# Fitting a minibinder to a DUF5659 domain

An aromatic or aliphatic side chain on a protein surface offers a binder something to bury, while a charged one needs water or a polar partner. This site, on a DUF5659 domain-containing protein from Chloroflexales, mixes both kinds across helices, strands and loops. The problem is to cover the greasy surfaces without stranding the charges beside them.

Target sequence: MTKNPLFAYVQKHHATQQPFFERTITSATIRGLMLLKLYALPSLYRQGDFTCVGLYENDVATLLFYHASNTQEVLTELTPFVSTQDLAAIQDIISDLEQRISRFKRNTDNA

The starting design is a helical minibinder of 64 residues: SDAEDEEIRAMALDSLVYFAGGDPELKELFLRQLERTRSSSIREAIKRYLKFSSRAEFRRAASQ

Modelled complex:
């Protein structure tokens, strides 16, 4: 059975092996997580799964906050795997999250 | 901080839905660890894996 092309791409290029309890698992790197979660967001919006949308957007915001990801590179990497409309939606989501992060950092810099 | 590292490690577990969503041995491991782990971030990540890995439509899209 053929895997989803993005999932196979991420597993091949943006994954690492790490110990987890009594076994070794293959899990995504920071870049891999960005790709997987952003890829899923337009579909989750269309499904109306706003609980999962919120979880995924918060995860992406966390990654952007702590790990200054190159979001233009992420968008470029996603391009072969999504429609033009979904890529534009992902770009808008990233822009909104970056703006929210900027406001949050300004509001907490005095702490 | 330790809380930030724990959250990112838990987030990395979410990728297993996409890489190993049909793996029954991983599912059994997670079921055993669900009540044993003291990390709330890891526990929630396990719950998400168990929820999403049982949804056939997510697994079919992932493995198509």
């Amino acid at each position: 059975m053929t895997k989803n092309p993005l999932f196979a791409y991420v597993q091949k290029h943006h994954a690492t092996q790490q110990p987890f309890f009594e076994r070794t698992i293959t899990s995504a790197t920071i870049r891999g997580l960005m790709l997987l979660k952003l890829y899923a967001l337009p579909s989750l919006y269309r499904q109306g799964d706003f609980t999962c949308v919120g979880l995924y957007e918060n995860d992406v915001a966390t990654l952007l906050f702590y790990h200054a990801s190159n979001t233009q590179e992420v968008l470029t990497e996603l391009t072969p795997f999504v429609s033009t409309q979904d890529l534009a939606a992902i770009q808008d989501i990233i822009s909104d999250l970056e703006q929210r992060i900027s406001r949050f950092k300004r509001n907490t810099d005095n702490a | 901080s330790d809380a930030e590292d724990e959250e990112i490690r838990a987030m990395a577990l979410d990728s297993l839905v996409y890489f190993a969503g049909g793996d029954p041995e991983l599912k059994e491991l997670f079921l055993r660890q669900l009540e044993r782990t003291r990390s709330s971030s890891i526990r929630e990540a396990i719950k998400r894996y168990l929820k999403f890995s049982s949804r056939a439509e997510f697994r079919r899209a992932a493995s198509q």

Every structure and binding outcome here comes from computation, not from experiment. Each variant is built on the template, meaning the best design so far, and is compared with it.

## 1. Ala12Pro and Asp14Ser

When Ala12Pro and Asp14Ser are introduced into the template, predicted binding is weakened. The variant has no reliable docked structure. In the template, Ala12 only grazes the target, while Asp14 forms a salt bridge with target Lys37. Proline could distort the binder's first helix, and serine cannot supply the charge, so either might be responsible.

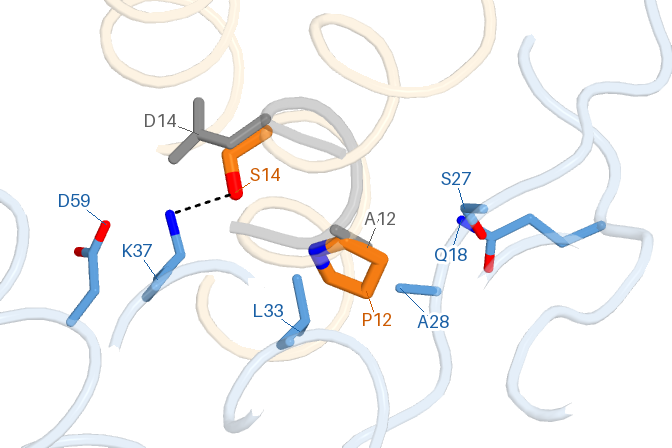
Ala12Pro and Asp14Ser near target Ala28, Leu33, Lys37 and Asp59, with old side chains gray, new ones orange and target residues blue. These views use one predicted model apiece and draw its polar contacts as dashes; the discussion ignores those that don't recur across predictions.

## 2. Phe30Trp and Arg55Trp

Predicted binding strength with Phe30Trp and Arg55Trp is lower than for the template. Binder Phe30 originally rests against target Phe20, and the loop residue Arg55 skims target Gln47 and Asp49. The bulky indoles may be hard to accommodate, but the variant cannot be placed with enough certainty to tell.

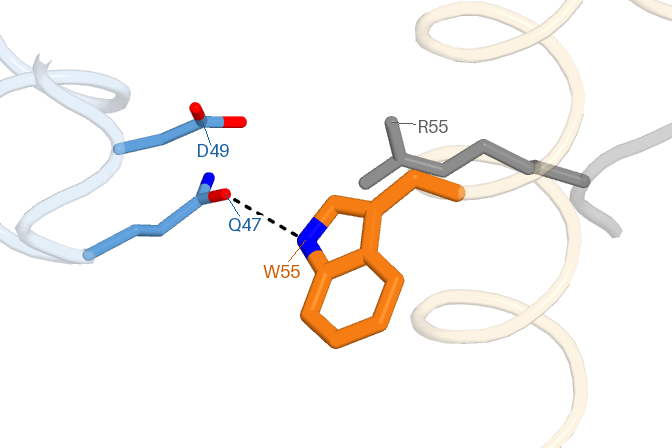
Arg55Trp beside target Gln47 and Asp49.

## 3. Tyr18His and Arg55Lys

Tyr18His with Arg55Lys, modelled against the target, gives a loss in affinity. Tyr18, in the first helix, lies against target Phe7 and Leu36 and hydrogen-bonds to target Tyr56. Histidine keeps only the packing, and Lys55 finds no lasting partner. A smaller, more polar ring may suit this hydrophobic patch poorly, although the two substitutions are not separated.

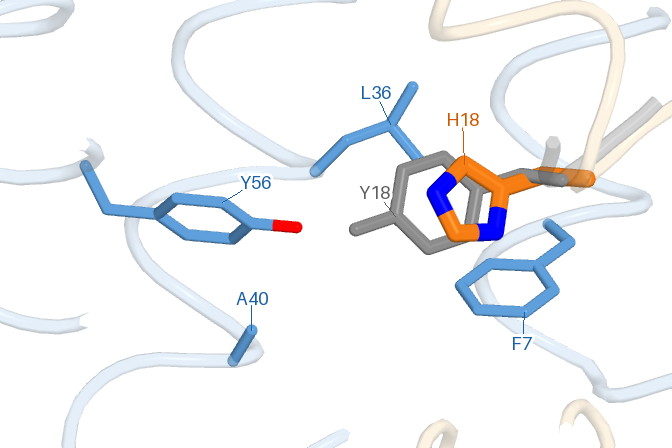
Tyr18His among target Phe7, Leu36, Ala40 and Tyr56.

## 4. Glu4His and Arg55Thr

Versus the template, the variant with Glu4His and Arg55Thr is expected to bind about equally well. Histidine leans on target Tyr66 as glutamate does, and threonine gives up arginine's faint contacts. Neither original charge appears essential here, and the template stays unchanged.

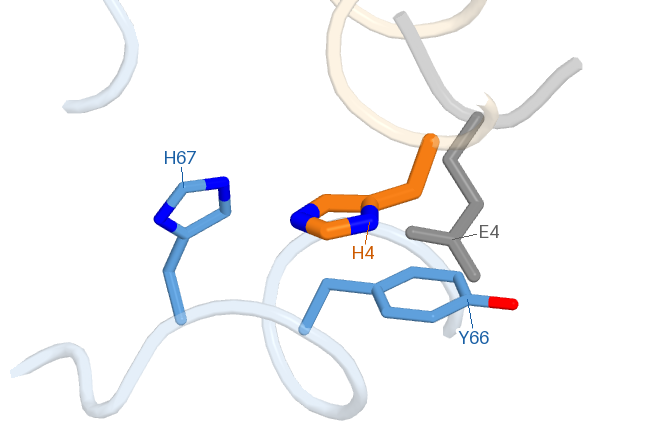
Glu4His beside target Tyr66 and His67.

## 5. Asp14Glu

Introducing Asp14Glu leaves predicted binding essentially unchanged. The longer acid still pairs with target Lys37 and still sits near the like charge of target Asp59. Binder Arg48 gains a salt bridge to that aspartate but also approaches the lysine. Attraction and repulsion come together at this charged pair, which may explain the lack of net benefit. Asp14 stays.

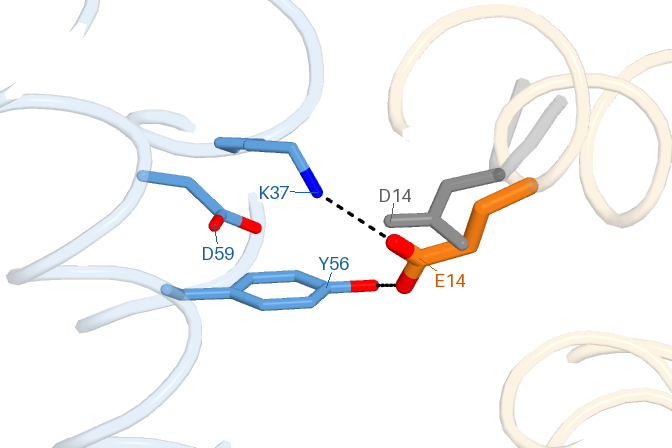
Asp14Glu near target Lys37, Tyr56 and Asp59.

## 6. Ile42Leu and Phe52Thr

Computed binding with Ile42Leu and Phe52Thr is weaker than for the template. Both positions lie in the third helix, where Ile42 meets target Phe20 and Phe52 meets target Cys52. Threonine removes considerable hydrophobic surface and favors helices less, a plausible cost, but the variant yields no trustworthy complex to inspect.

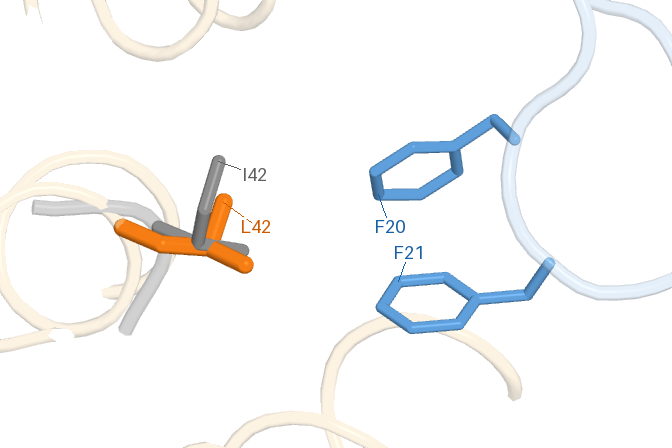
Ile42Leu beside target Phe20 and Phe21.

## 7. Gln33Gly and Glu57Ser

Gln33Gly with Glu57Ser brings a predicted gain in affinity. Glu57, in the fourth helix, has no stable target contact. Ser57 hydrogen-bonds to target Asp49 and, through its own backbone, to target Gln47. A small hydroxyl plausibly suits this acidic spot better than another carboxylate.

In the second helix, Gly33 largely withdraws from target Phe21, which binder Arg36 now contacts. The credit cannot be divided, and both substitutions enter the template.

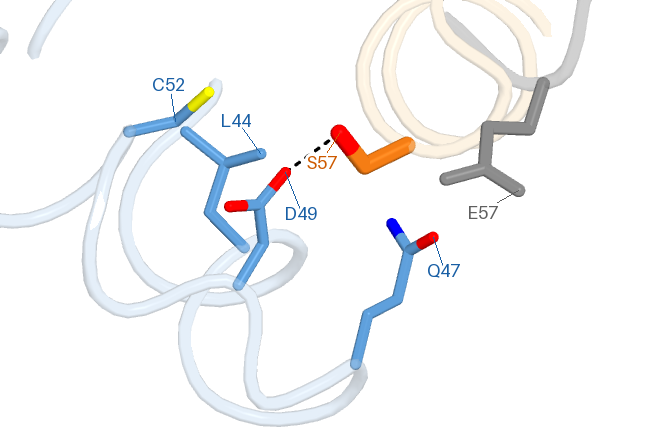
Glu57Ser near target Leu44, Gln47, Asp49 and Cys52, with the old binder laid onto the new pose.

## 8. Glu25Asp and Arg60Tyr

Versus the template, Glu25Asp with Arg60Tyr is predicted to bind about as well. The shorter Asp25 loses the salt bridge to target Arg23, while Tyr60 leaves target Gln47 and merely brushes target Lys3 and Asn4. The surrendered contacts seem to matter little, and neither substitution is kept.

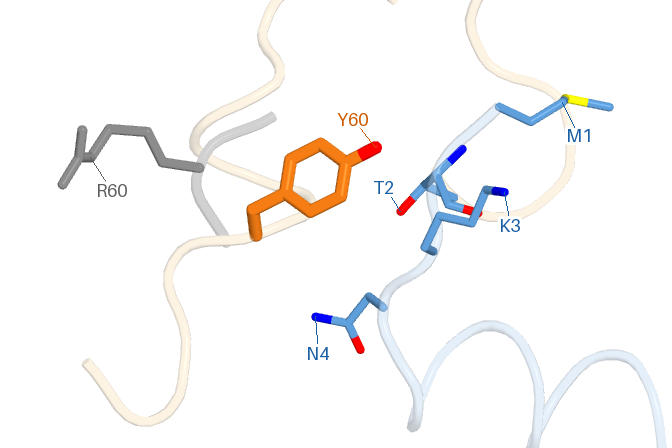
Arg60Tyr near target Met1, Thr2, Lys3 and Asn4, with the old binder laid onto the new pose.

## 9. Tyr18Phe

When Tyr18Phe is introduced alone, modelled binding stays about the same. Removing the hydroxyl ends the hydrogen bond to target Tyr56, but the ring still nestles against target Phe7, Leu36 and Tyr56. This suggests that ring packing is what the position mainly contributes. The template retains tyrosine.

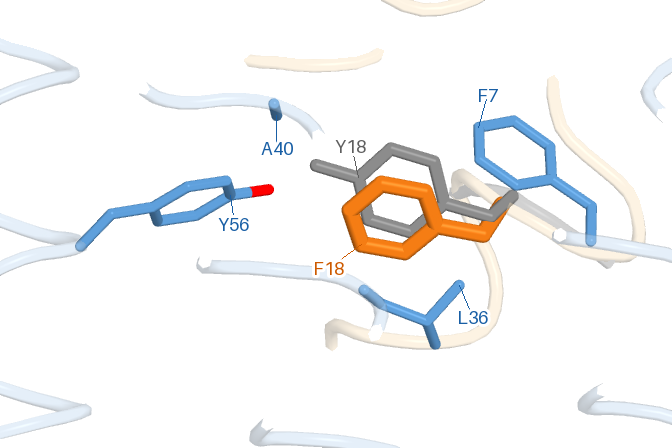
Tyr18Phe among target Phe7, Leu36, Ala40 and Tyr56.

## 10. Ile42Gln

Predicted binding strength for Ile42Gln is higher than for the template. Glutamine lies against target Phe20 just as isoleucine does, so the local contact does not explain the gain. Elsewhere, the backbone of binder Arg9 gains a hydrogen bond to target Gln18, binder Arg48 reaches target Leu55, and binder Ala61 reaches target Ala40. The binder may be seated a little differently. Gln42 is carried forward.

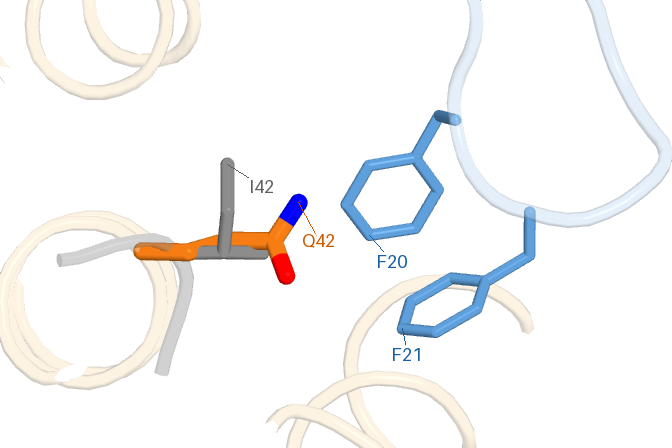
Ile42Gln beside target Phe20 and Phe21.

## 11. Tyr18Arg and Arg48Phe

Tyr18Arg with Arg48Phe gives a large loss in computed affinity. No dependable binding geometry emerges. Arg18 would bring a charge into the hydrophobic patch at target Phe7 and Leu36, while Phe48 cannot form the salt bridge to target Asp59. Each looks like a chemical mismatch, though their separate costs are unknown.

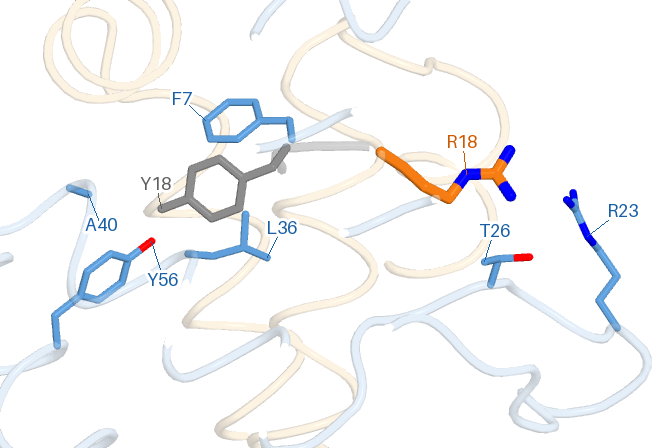
Tyr18Arg near target Phe7, Leu36, Ala40 and Tyr56, with the variant laid onto the earlier design's pose.

## 12. Glu4Arg and Met11Ile

Versus the template, Glu4Arg with Met11Ile is predicted to bind worse. Arg4 maintains the contact with target Tyr66. Met11 stretches across target Leu33, Lys37, Asp59, Thr62 and Leu63, whereas Ile11 no longer reaches the lysine or Leu63. A flexible, unbranched chain probably fills this space better, but Arg4 may contribute to the loss.

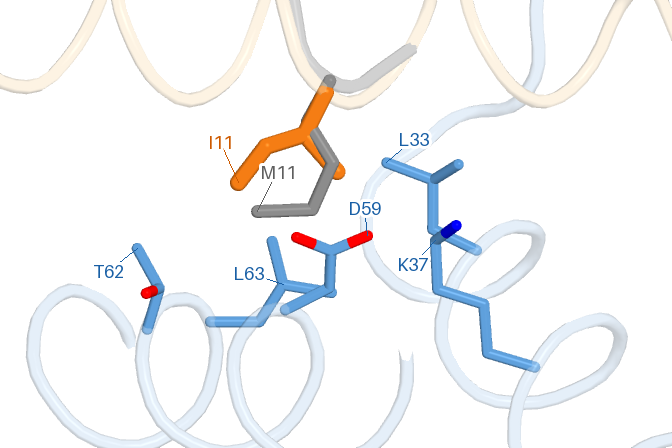
Met11Ile among target Leu33, Lys37, Asp59, Thr62 and Leu63.

## 13. Tyr18Ile and Phe30Trp

When Tyr18Ile and Phe30Trp are introduced, predicted binding is greatly weakened. The complex is too uncertain to interpret. Isoleucine is hydrophobic but lacks the flat ring that lies against target Phe7 and Leu36. Trp30, replacing a partner of target Phe20, also appears in the poorly defined variant 2, so position 18 cannot take all the blame.

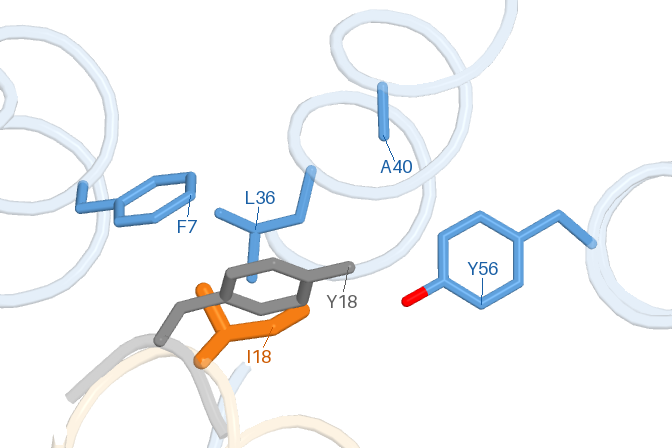
Tyr18Ile near target Phe7, Leu36, Ala40 and Tyr56.

## 14. Glu4Arg and Leu13Met

Modelled binding strength with Glu4Arg and Leu13Met falls below the template's. Arg4 adds a hydrogen bond to target Tyr66, Met13 preserves leucine's contact with target Phe20, and binder Arg48 slips off target Leu55. These changes offer no clear explanation. Arg4 is shared with variant 12, which makes it suspect without isolating it.

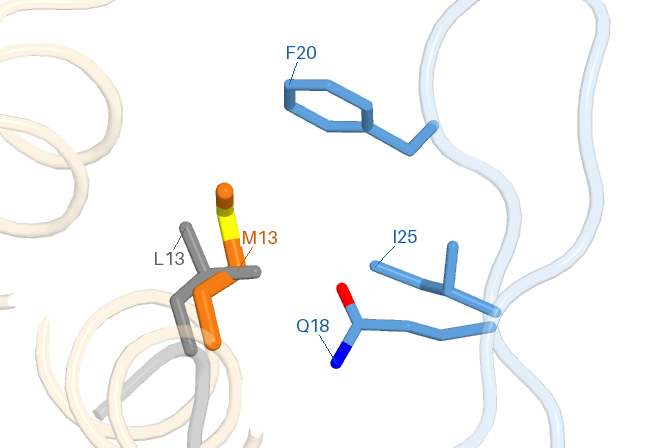
Leu13Met near target Gln18, Phe20 and Ile25.

## 15. Tyr18Phe and Leu26Ile

Tyr18Phe with Leu26Ile yields a gain in predicted affinity. Phe18 gives up the hydrogen bond but packs against target Ala40 and Tyr56 as well as Phe7 and Leu36. Position 26, in the second helix, has no persistent target contact with either side chain, yet nearby binder Phe30 now reaches target Ile25.

Since Tyr18Phe alone is neutral on an earlier template, Ile26 may help indirectly by adjusting the binder's internal packing. Both substitutions are adopted.

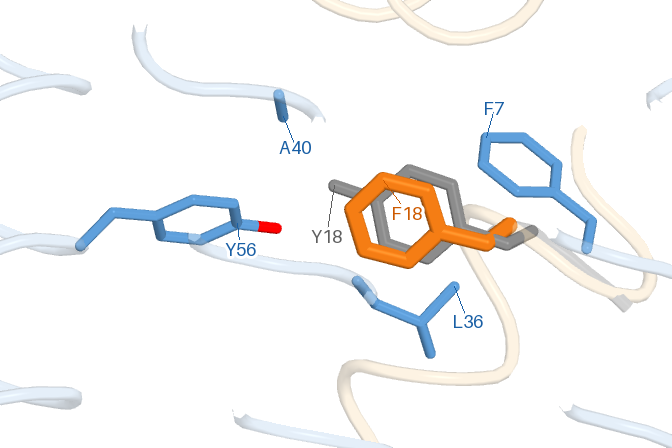
Tyr18Phe among target Phe7, Leu36, Ala40 and Tyr56.

## 16. Phe52Leu and Ala62Leu

Versus the template, Phe52Leu with Ala62Leu is expected to bind better. Phe52 touches target Cys52, Leu55 and Tyr56, while Leu52 keeps only the tyrosine. Leu62 stays against target Phe7, although this position's backbone hydrogen bond to target Asn4 disappears. Binder Ala61 also gains contact with target Leu44.

The larger side chain at 62 may cover Phe7 more effectively, but the contacts alone do not establish why the pair helps. Both leucines join the template.

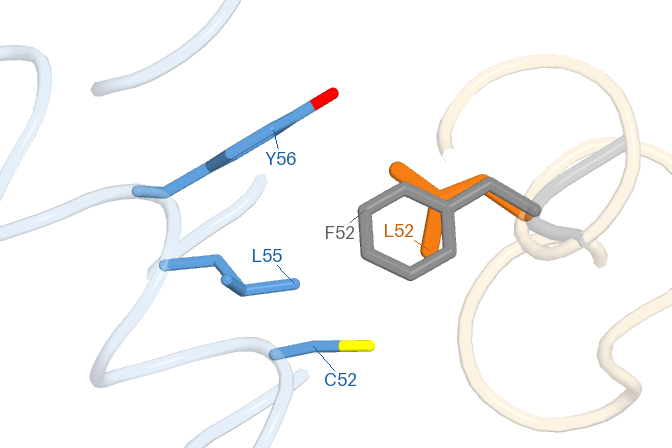
Phe52Leu near target Cys52, Leu55 and Tyr56.

## 17. Leu13Phe and Leu16Ala

Introducing Leu13Phe and Leu16Ala sharply weakens predicted binding. Phe13 extends beyond target Phe20 to Gln18 and Ile25, while Ala16 loses leucine's contact with target Ser27. The first helix may fit the target's strands less well with a bulge at one position and a gap at the next turn. Touching more residues need not mean a better fit.

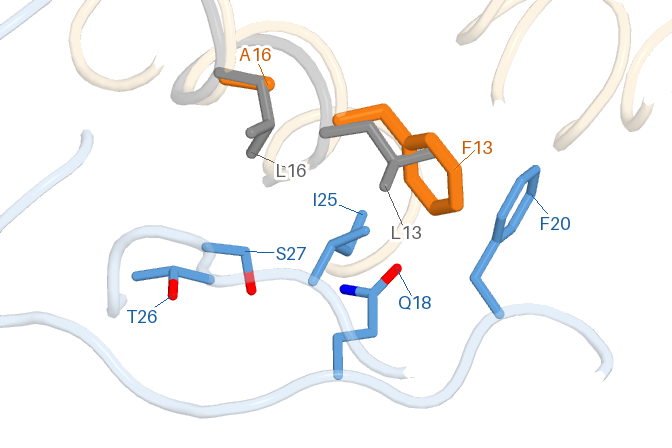
Leu13Phe and Leu16Ala near target Gln18, Phe20, Ile25, Thr26 and Ser27.

## 18. Phe58Trp

Computed binding strength for Phe58Trp is far lower than for the template. Phe58, in the fourth helix, sits against target Leu44 and Tyr56. Tryptophan keeps the tyrosine contact and adds a hydrogen bond to it, but trades Leu44 for target Cys52.

Farther away, binder Ile8, Phe19 and Phe30 lose their contacts with target Ile30, Leu36 and Ile25, respectively. The larger ring probably shifts the binder, at a cost its hydrogen bond cannot repay.

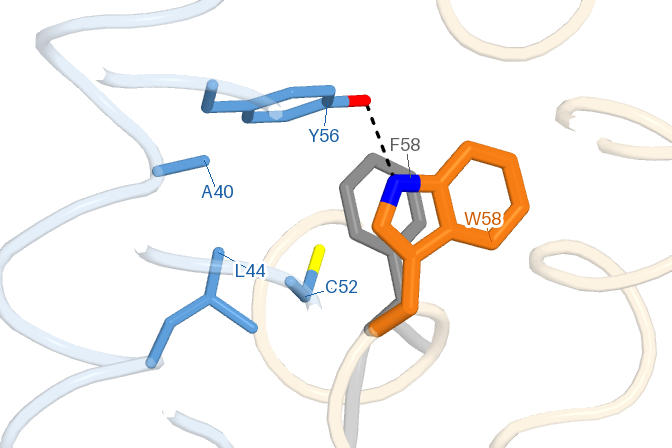
Phe58Trp among target Ala40, Leu44, Cys52 and Tyr56.

## 19. Glu7Leu and Ala61Val

Glu7Leu with Ala61Val produces no appreciable change in predicted affinity. Position 7 only grazes target Thr62 either way, and Val61 adds target Ala40 to the existing Leu44 contact. Extra hydrophobic bulk seems tolerated here without being useful, so neither substitution is retained.

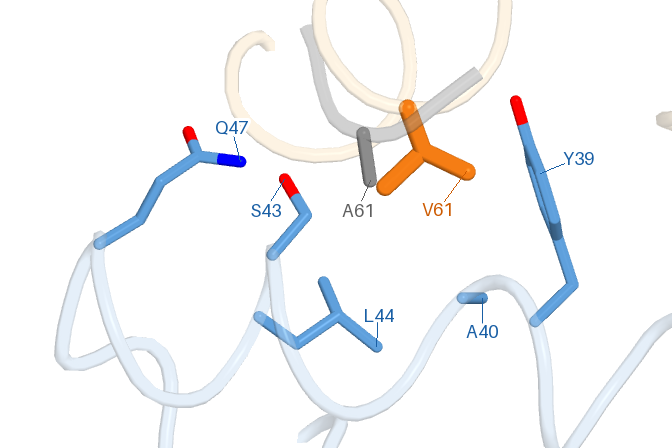
Ala61Val near target Tyr39, Ala40, Ser43, Leu44 and Gln47.

## What this target asks of a binder

The best design is variant 16, which carries Tyr18Phe, Leu26Ile, Gln33Gly, Ile42Gln, Phe52Leu, Glu57Ser and Ala62Leu. It is predicted to bind far better than the starting design, with a confidently modelled interface.

Final sequence: SDAEDEEIRAMALDSLVFFAGGDPEIKELFLRGLERTRSSSQREAIKRYLKLSSRASFRRALSQ

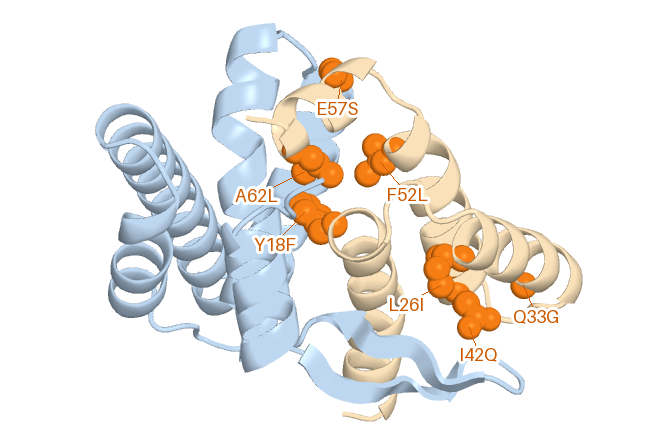
The final complex, with the target pale blue, the binder pale orange and side chains that differ from the start shown as orange spheres.

The predictions favor hydrophobic side chains of well-matched size. In the binder's first helix, that means flexible Met11 reaching target Leu33 and Leu63, and a phenyl ring at 18 against target Phe7, Leu36 and Tyr56. Binder Phe19 lies against target Val10, Ala28 and Leu36, though it is never varied.

Along the target's strands, the preferred design uses Leu13, Phe30 and Gln42 around target Phe20, with Leu16 against target Ser27. Toward the binder's C-terminus, it places Leu52 on target Tyr56, Phe58 against target Leu44 and Tyr56, and Leu62 on target Phe7.

For the polar contacts, the predictions favor an acid at 14 facing target Lys37, Arg48 facing target Asp59, and a small serine at 57 beside target Gln47 and Asp49. Many of these preferences rest on paired substitutions and remain tentative.

The clearest thing to avoid is tryptophan at 58. The paired results also argue against tryptophan at 30, arginine at 4, proline at 12, isoleucine at 11, histidine, arginine or isoleucine at 18, and Phe13 combined with Ala16. In these models, an added hydrogen bond is no substitute for a snug hydrophobic fit.